# Substitutions in a minibinder against an OmpH family protein

The target is an OmpH family outer membrane protein from Verrucomicrobiota.

Target sequence: MMLPASRLRLLLALLLGLLSFLPSQAGKPRLGTINIARAFEAYHLTIAEKERVREAREKLQQDPRPETIKLLEVELKDLRNQAQDPALNEEQRRQHYQRYMVKHHEHASLKREHEHDRSEKLKHLNKGMVQKTRELLHDVQKIVEKIAEEEGIDHVFEVSGKSGSQLPSLIYIRNATDLTDRVIEELNRNQPEKEPPSSASGQAG

Starting minibinder: MKEIIEEVIAEALSLVFRKLFDGDEDEDAEDLLEFFAIFYFFSDDDDDDDEVIEELEKHYEKTGNPEIKALAERLR

The two are predicted to dock like this:
């Protein structure tokens, strides 16, 4: 079964020549689509972040300082009215003015403290939301790449947004695989026991 | 109004996603990410649209990003 070197070279040249006559196996690219908004919104960690943000906002609303501030405003109005009583002598007027100024400082200080604390908490909450959003989108992108590779998809088009002209960013596509549901399934694989099926087709909501 | 909010969410998210994954993580990408995160996580009730718009306008005034301005104007 030993071929002489000249026959081997001829066979290799014929094989290479035959390969040049075969149609390219790089036919049309296999295309996919992804709705990033659907995937992001259905991701259980996105839902968890929404819950975290909601809870943080509710804690801000539970602060008793706005009610105390309102009570101080009522007291300030009463102290001002008392200081304007024409029956007061100069000593009594001075005493009412001093009480007013003490309460005025208490009100201003508490209001400033509450506004500052609320502003700082919102700033930290916003920073956390931004960082989490970046992480969640990286997770989605990694899963899209994984699923596309497993499905043999060459290009994936994002279809959730419109162009700046208010037209769909993708008007027509043929033979594309919609990867969205598969991506959502993979994103949520690590949450097997969270949602027992109900007797209705109900969603968490 | 809900349809406009959903369209803005989807458009903002699409813009952010492309910026993050085309390797163009510039100042505009951060601005869009902040806009989206604030808009998405704070817009949990349609009754608060005016408050959401005020927060987005504050963000636009701070950043000067024209893409954020265009998105915010669609909410009006």
């Amino acid at each position: 079964m030993m071929l002489p070197a000249s026959r081997l070279r001829l066979l290799l040249a014929l094989l290479l020549g035959l390969l040049s006559f075969l149609p390219s196996q790089a036919g049309k690219p296999r295309l996919g689509t992804i709705n990033i908004a659907r995937a992001f919104e259905a991701y259980h960690l996105t839902i968890a972040e929404k819950e975290r943000v909601r809870e943080a906002r509710e804690k801000l609303q539970q602060d008793p300082r706005p009610e105390t501030i309102k009570l101080l405003e009522v007291e300030l109005k009463d102290l001002r009215n008392q200081a304007q009583d024409p029956a007061l002598n100069e000593e009594q007027r001075r005493q009412h003015y001093q009480r007013y100024m003490v309460k005025h400082h208490e009100h201003a200080s508490l209001k400033r403290e509450h506004e500052h604390d609320r502003s700082e908490k919102l700033k930290h909450l916003n920073k956390g939301m931004v960082q989490k959003t970046r992480e969640l989108l990286h997770d989605v992108q990694k899963i899209v790449e994984k699923i596309a590779e497993e499905e043999g998809i060459d290009h994936v088009f994002e279809v959730s947004g419109k162009s700046g002209s208010q037209l769909p960013s993708l008007i027509y596509i043929r033979n594309a695989t919609d990867l969205t549901d598969r991506v959502i399934e993979e994103l949520n694989r690590n949450q097997p026991e969270k949602e027992p099926p109900s007797s209705a087709s109900g969603q968490a909501g | 109004m809900k349809e406009i909010i959903e369209e803005v969410i989807a458009e903002a998210l699409s813009l952010v996603f492309r910026k993050l994954f085309d390797g163009d993580e510039d100042e505009d990408a951060e601005d869009l990410l902040e806009f989206f995160a604030i808009f998405y996580f704070f817009s949990d009730d349609d009754d608060d649209d005016d408050e959401v718009i005020e927060e987005l306008e504050k963000h636009y005034e701070k950043t000067g990003n024209p893409e954020i301005k265009a998105l915010a104007e669609r909410l009006r």

Nothing here is measured in a lab: the structures and the effects of the substitutions are all computed predictions.

1. With F to N at position 21, E to N at 30, Y to F at 40 and D to A at 44, predicted binding holds steady. Binder N21 hydrogen bonds to target Q141 where a ring had packed. Positions 30 and 44 trade salt bridges to target R134 and R57 for a hydrogen bond to R134 and packing against K50. The ring at binder position 40 keeps its neighbours without its hydroxyl. We keep the starting design.

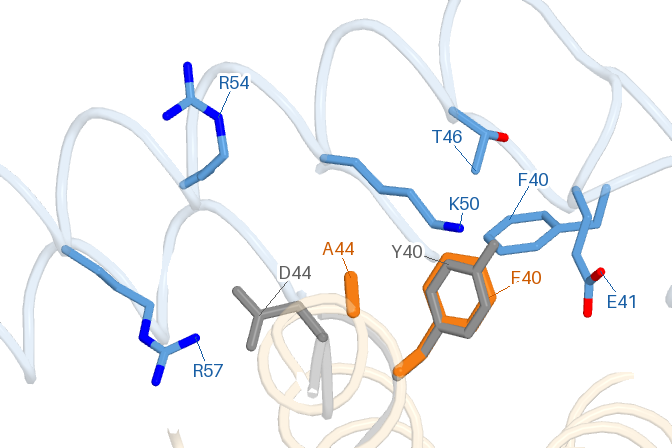
Y to F at 40 and D to A at 44 near target F40, K50 and R57, with old side chains gray, new ones orange and target residues blue. Only one of the repeated predictions is pictured each time, with dashes for its possible hydrogen bonds; the discussion ignores those that don't recur across predictions.

2. For E to R at position 7 and F to H at 42, computed affinity stays level with the best design so far. Reversing the charge at 7 removes a salt bridge to target K162. At the end of binder helix 2, H42 gives up hydrophobic contact with target V53, L122 and L125, but keeps M129 and hydrogen bonds to N126, which may compensate. Neither substitution is kept.

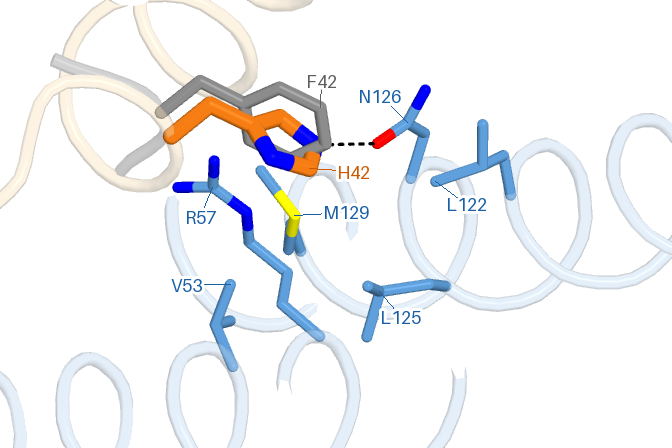
F to H at 42, with target V53, R57, N126 and M129.

3. Incorporating E to Y at position 11 and F to E at 42 is not expected to alter affinity. Binder E11 only grazes the target's G161 to G164 loop, and Y11 finds no lasting partner. Binder E42 exchanges most of the ring's packing for a salt bridge to target R57, perhaps an even trade. The starting design stays.

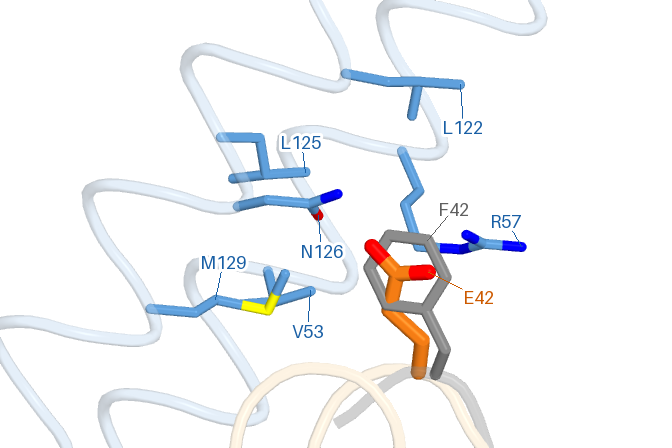
F to E at 42, with target R57, L122, L125 and M129.

4. The predicted verdict on F to Y at position 21 and F to P at 42 is unchanged binding. Binder Y21 still lies against target Q141 and now reaches E145. The proline packs against target K50, V53 and R54, leaving the leucines and M129 but preserving the backbone hydrogen bond to R57. Neither is carried forward.

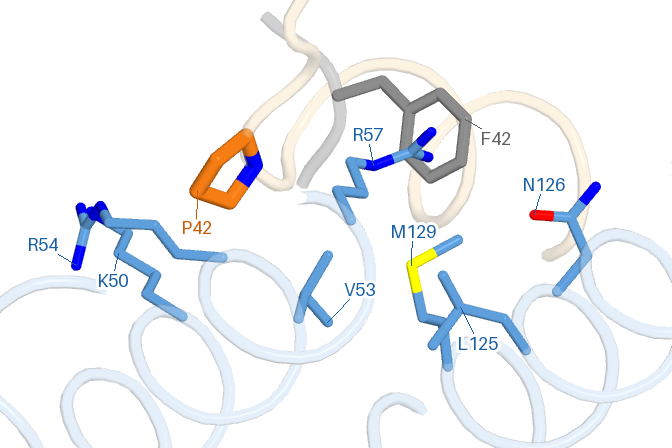
F to P at 42, with target K50, V53, R54 and R57.

5. Introduced into this binder, E to W at position 11 and D to F at 48 are a predicted improvement. Neither position, one in helix 1 and one in a loop, holds the target steadily before or after. Elsewhere, binder F41 gains target T46, while binder L13 and S14 lose target I36 and E158. These contacts do not explain the gain. This becomes the best design so far, and both substitutions go forward.

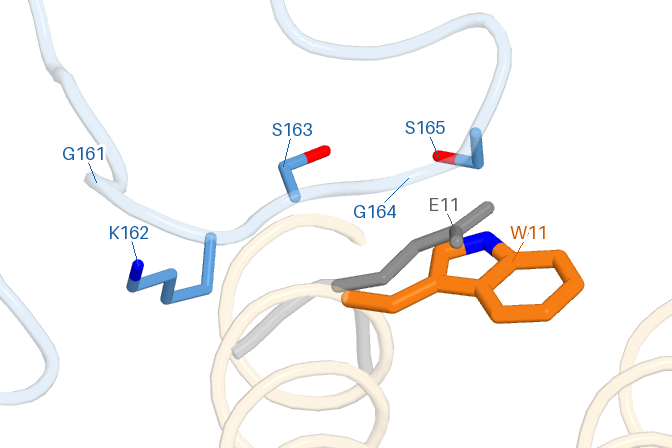
E to W at 11, with target G161 through S165.

6. The modelled binding call for F to N at position 36 and Y to S at 40 is a large loss. Both rings sat on binder helix 2 against target F40, with the first also meeting target T133 and the second E41, T46 and K50. The variant cannot be placed reliably, so its contacts are unknown. Small polar side chains probably cannot cover the target's phenylalanine, though we cannot tell which substitution matters more. Both are dropped.

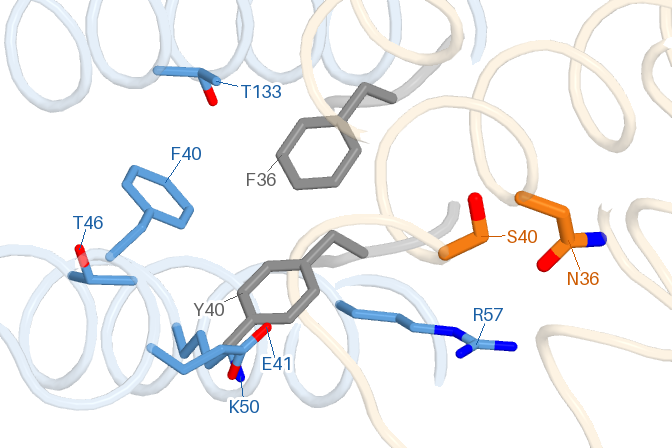
Y to S at 40 and F to N at 36, with target F40, E41, T46, K50 and T133.

7. With R to V at position 18 and E to K at 34, predicted binding weakens sharply. Position 18 has no regular partner either way, and binder K34 rests on target V130 as the glutamate did. However, binder E25 loses a salt bridge to target R134. Added positive charge near that arginine may be unfavorable, but this step does not isolate it. The pair is discarded.

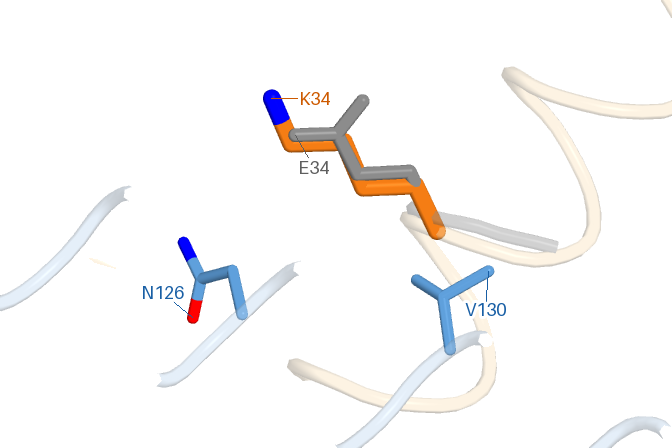
E to K at 34, with target N126 and V130.

8. For A to S at position 10, L to M at 13, F to Y at 41 and E to V at 51, computed affinity falls far below the best design so far. Binder S10 loosens from target S160, and M13 swaps target L137 for I36. Binder Y41 gains hydrogen bonds to target T133 and, through its backbone, R57, but loses F40 and T46. Valine at 51 cannot make the glutamate's salt bridges to target R57 and R118, and the binder's E25 bridge and F42 backbone bond also go. Lost charge pairing is one plausible cause among several. None is kept.

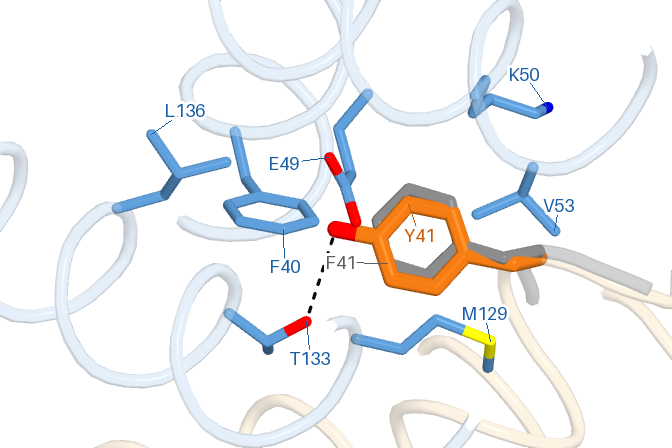
F to Y at 41, with target F40, E49, K50, V53, M129 and T133.

9. Incorporating I to V at position 9 and R to W at 18 is expected to reduce affinity. Binder I9 only brushes target A37 and E41, and the shorter valine brushes E41 alone. Position 18 still has no steady partner. So little changes that the contacts leave the loss unexplained. The best design so far stands.

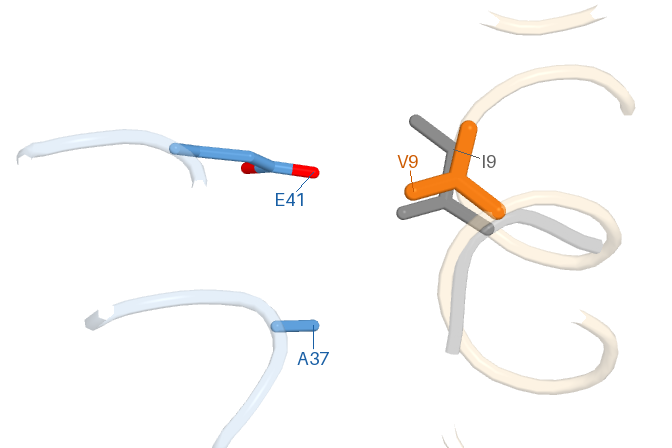
I to V at 9, with target A37 and E41.

10. The predicted verdict on E to K at position 7, A to R at 10, L to S at 33 and F to V at 41 is greatly reduced binding. No trustworthy complex emerges, so we can only reason from the old contacts. Positions 7 and 10 faced target K162 and S160, where long positive side chains may be repelled or crowded. Shrinking binder L33 and F41 probably strips packing from the target helices bearing V130 and V53. All four are dropped.

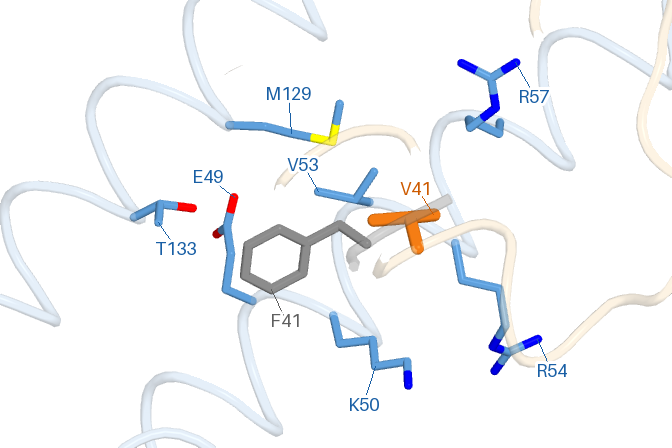
F to V at 41, with target E49, K50, V53 and M129.

11. Introduced together, A to S at position 10 and F to V at 42 are a setback for predicted binding. The serine keeps the alanine's contact with target S160. The valine touches target R57 and M129 but loses V53, both leucines and the backbone bond to R57. Binder E25 again loses its bridge to target R134. Any of these losses could contribute, and the pair is set aside.

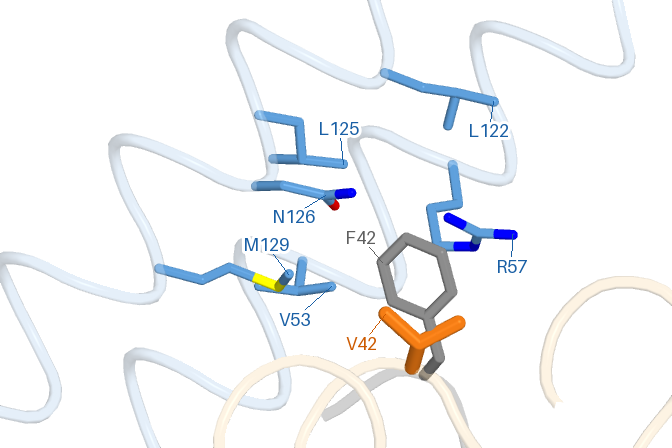
F to V at 42, with target V53, R57, L122, L125 and M129.

12. The modelled binding call for L to F at position 13, A to S at 37, Y to W at 40 and F to Q at 42 is a heavy loss. Binder F13 adds target I36, and S37 adds a hydrogen bond to target T133. Against that, binder W40 loses target K50, and Q42 keeps only packing against target R57, without the backbone bond. The new contacts apparently do not make up for this, and nothing goes forward.

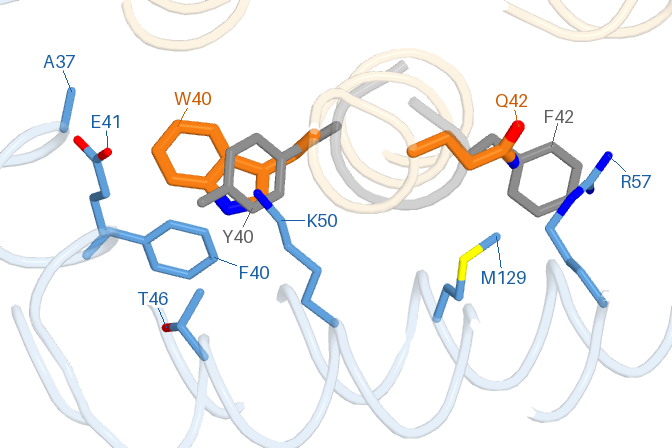
F to Q at 42 and Y to W at 40, with target F40, K50, R57 and M129.

13. With E to H at position 7 and F to D at 42, predicted binding weakens greatly. Binder H7 nearly lets go of target K162. Binder D42 forms a salt bridge to target R57 and keeps M129, but loses the other hydrophobic contacts and the backbone bond. Glutamate made a similar trade harmlessly in step 3, so the shorter side chain, the histidine or the different parent design could be responsible. Both are dropped.

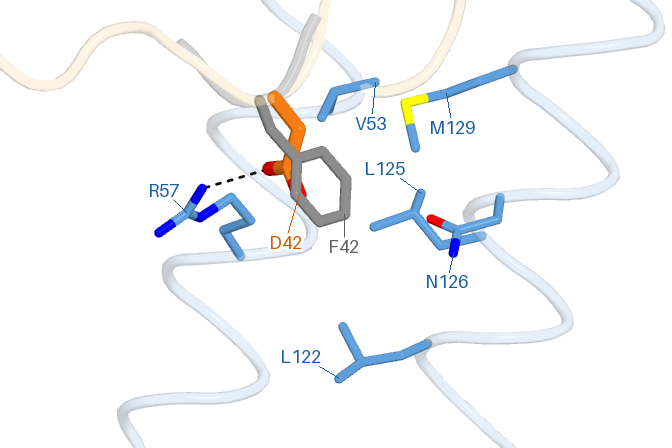
F to D at 42, with target V53, R57 and M129.

14. For L to F at position 13 and Y to W at 40, computed affinity declines from the best design so far, which we keep. Binder F13 gains target I36 but loses target F40, W40 again loses target K50, and binder F17 comes off target Q141. The larger rings may fit poorly around the target's phenylalanine. The loss is milder than in step 12, suggesting that S37, Q42 or both did further harm to that binder.

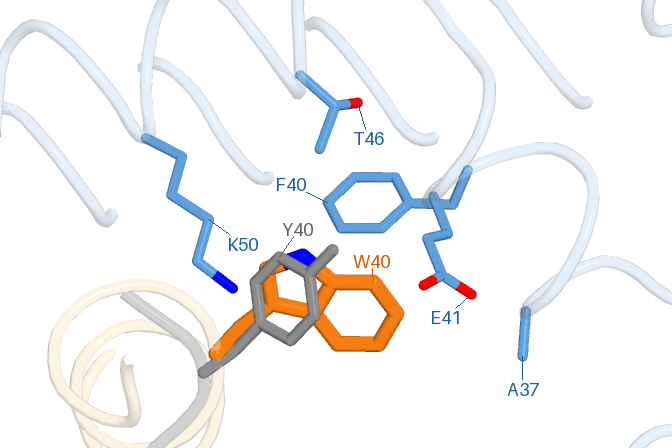
Y to W at 40, with target A37, F40, E41, T46 and K50.

15. Incorporating L to E at position 15, F to Y at 21, E to T at 30 and F to L at 42 is expected to boost affinity. Position 15 has no steady target partner either way. Binder Y21 keeps target Q141 and adds a hydrogen bond to E145, while T30 gives up the salt bridge to target R134. Binder L42 packs less widely than the ring did, but keeps target M129 and the backbone bond to R57. Elsewhere, binder S14, E51 and E54 gain target E158, L122 and R118 respectively, though some packing against target L137 and V53 is lost. The new polar contacts may account for the gain, but no single substitution can take the credit. All four are kept.

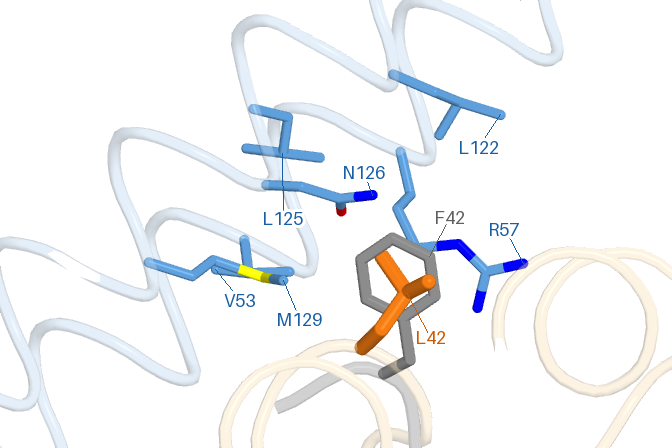
F to L at 42, with target V53, R57, L122, L125 and M129.

The best design overall comes from step 15 and carries W11, E15, Y21, T30, L42 and F48. Its interface is modelled with confidence, and it is predicted to bind far better than the start.

Final sequence: MKEIIEEVIAWALSEVFRKLYDGDEDEDATDLLEFFAIFYFLSDDDDFDDEVIEELEKHYEKTGNPEIKALAERLR

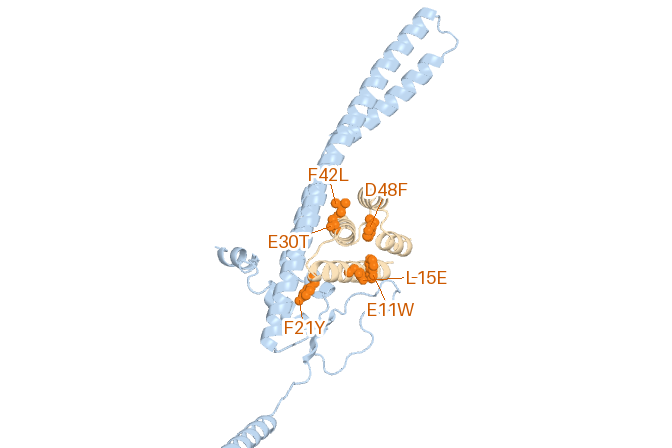
The final complex, with the target pale blue, the binder pale orange and side chains that differ from the start as orange spheres.

Against this target, the predictions favor a hydrophobic face on binder helix 2: L33, a small A37 and aromatics at 36, 40 and 41, covering target F40, M129, V130 and T133. Binder helix 1 supports it with a small A10 and hydrophobic L13 and F17. Around this core they favor hydrogen bonds from binder S14 and Y21 to target E158 and E145, and acidic binder residues at 25, 49, 51 and 54 facing target R134, R57 and R118. Binder position 42 need not be aromatic, and leucine serves in the best design, but its tolerance seems to depend on context.

The predictions disfavor small polar residues at binder positions 33, 36 and 40, valine at 41, bulkier residues at 13 and 40, and removing the acids at 34 and 51. Each of these warnings rests on substitutions made in combination.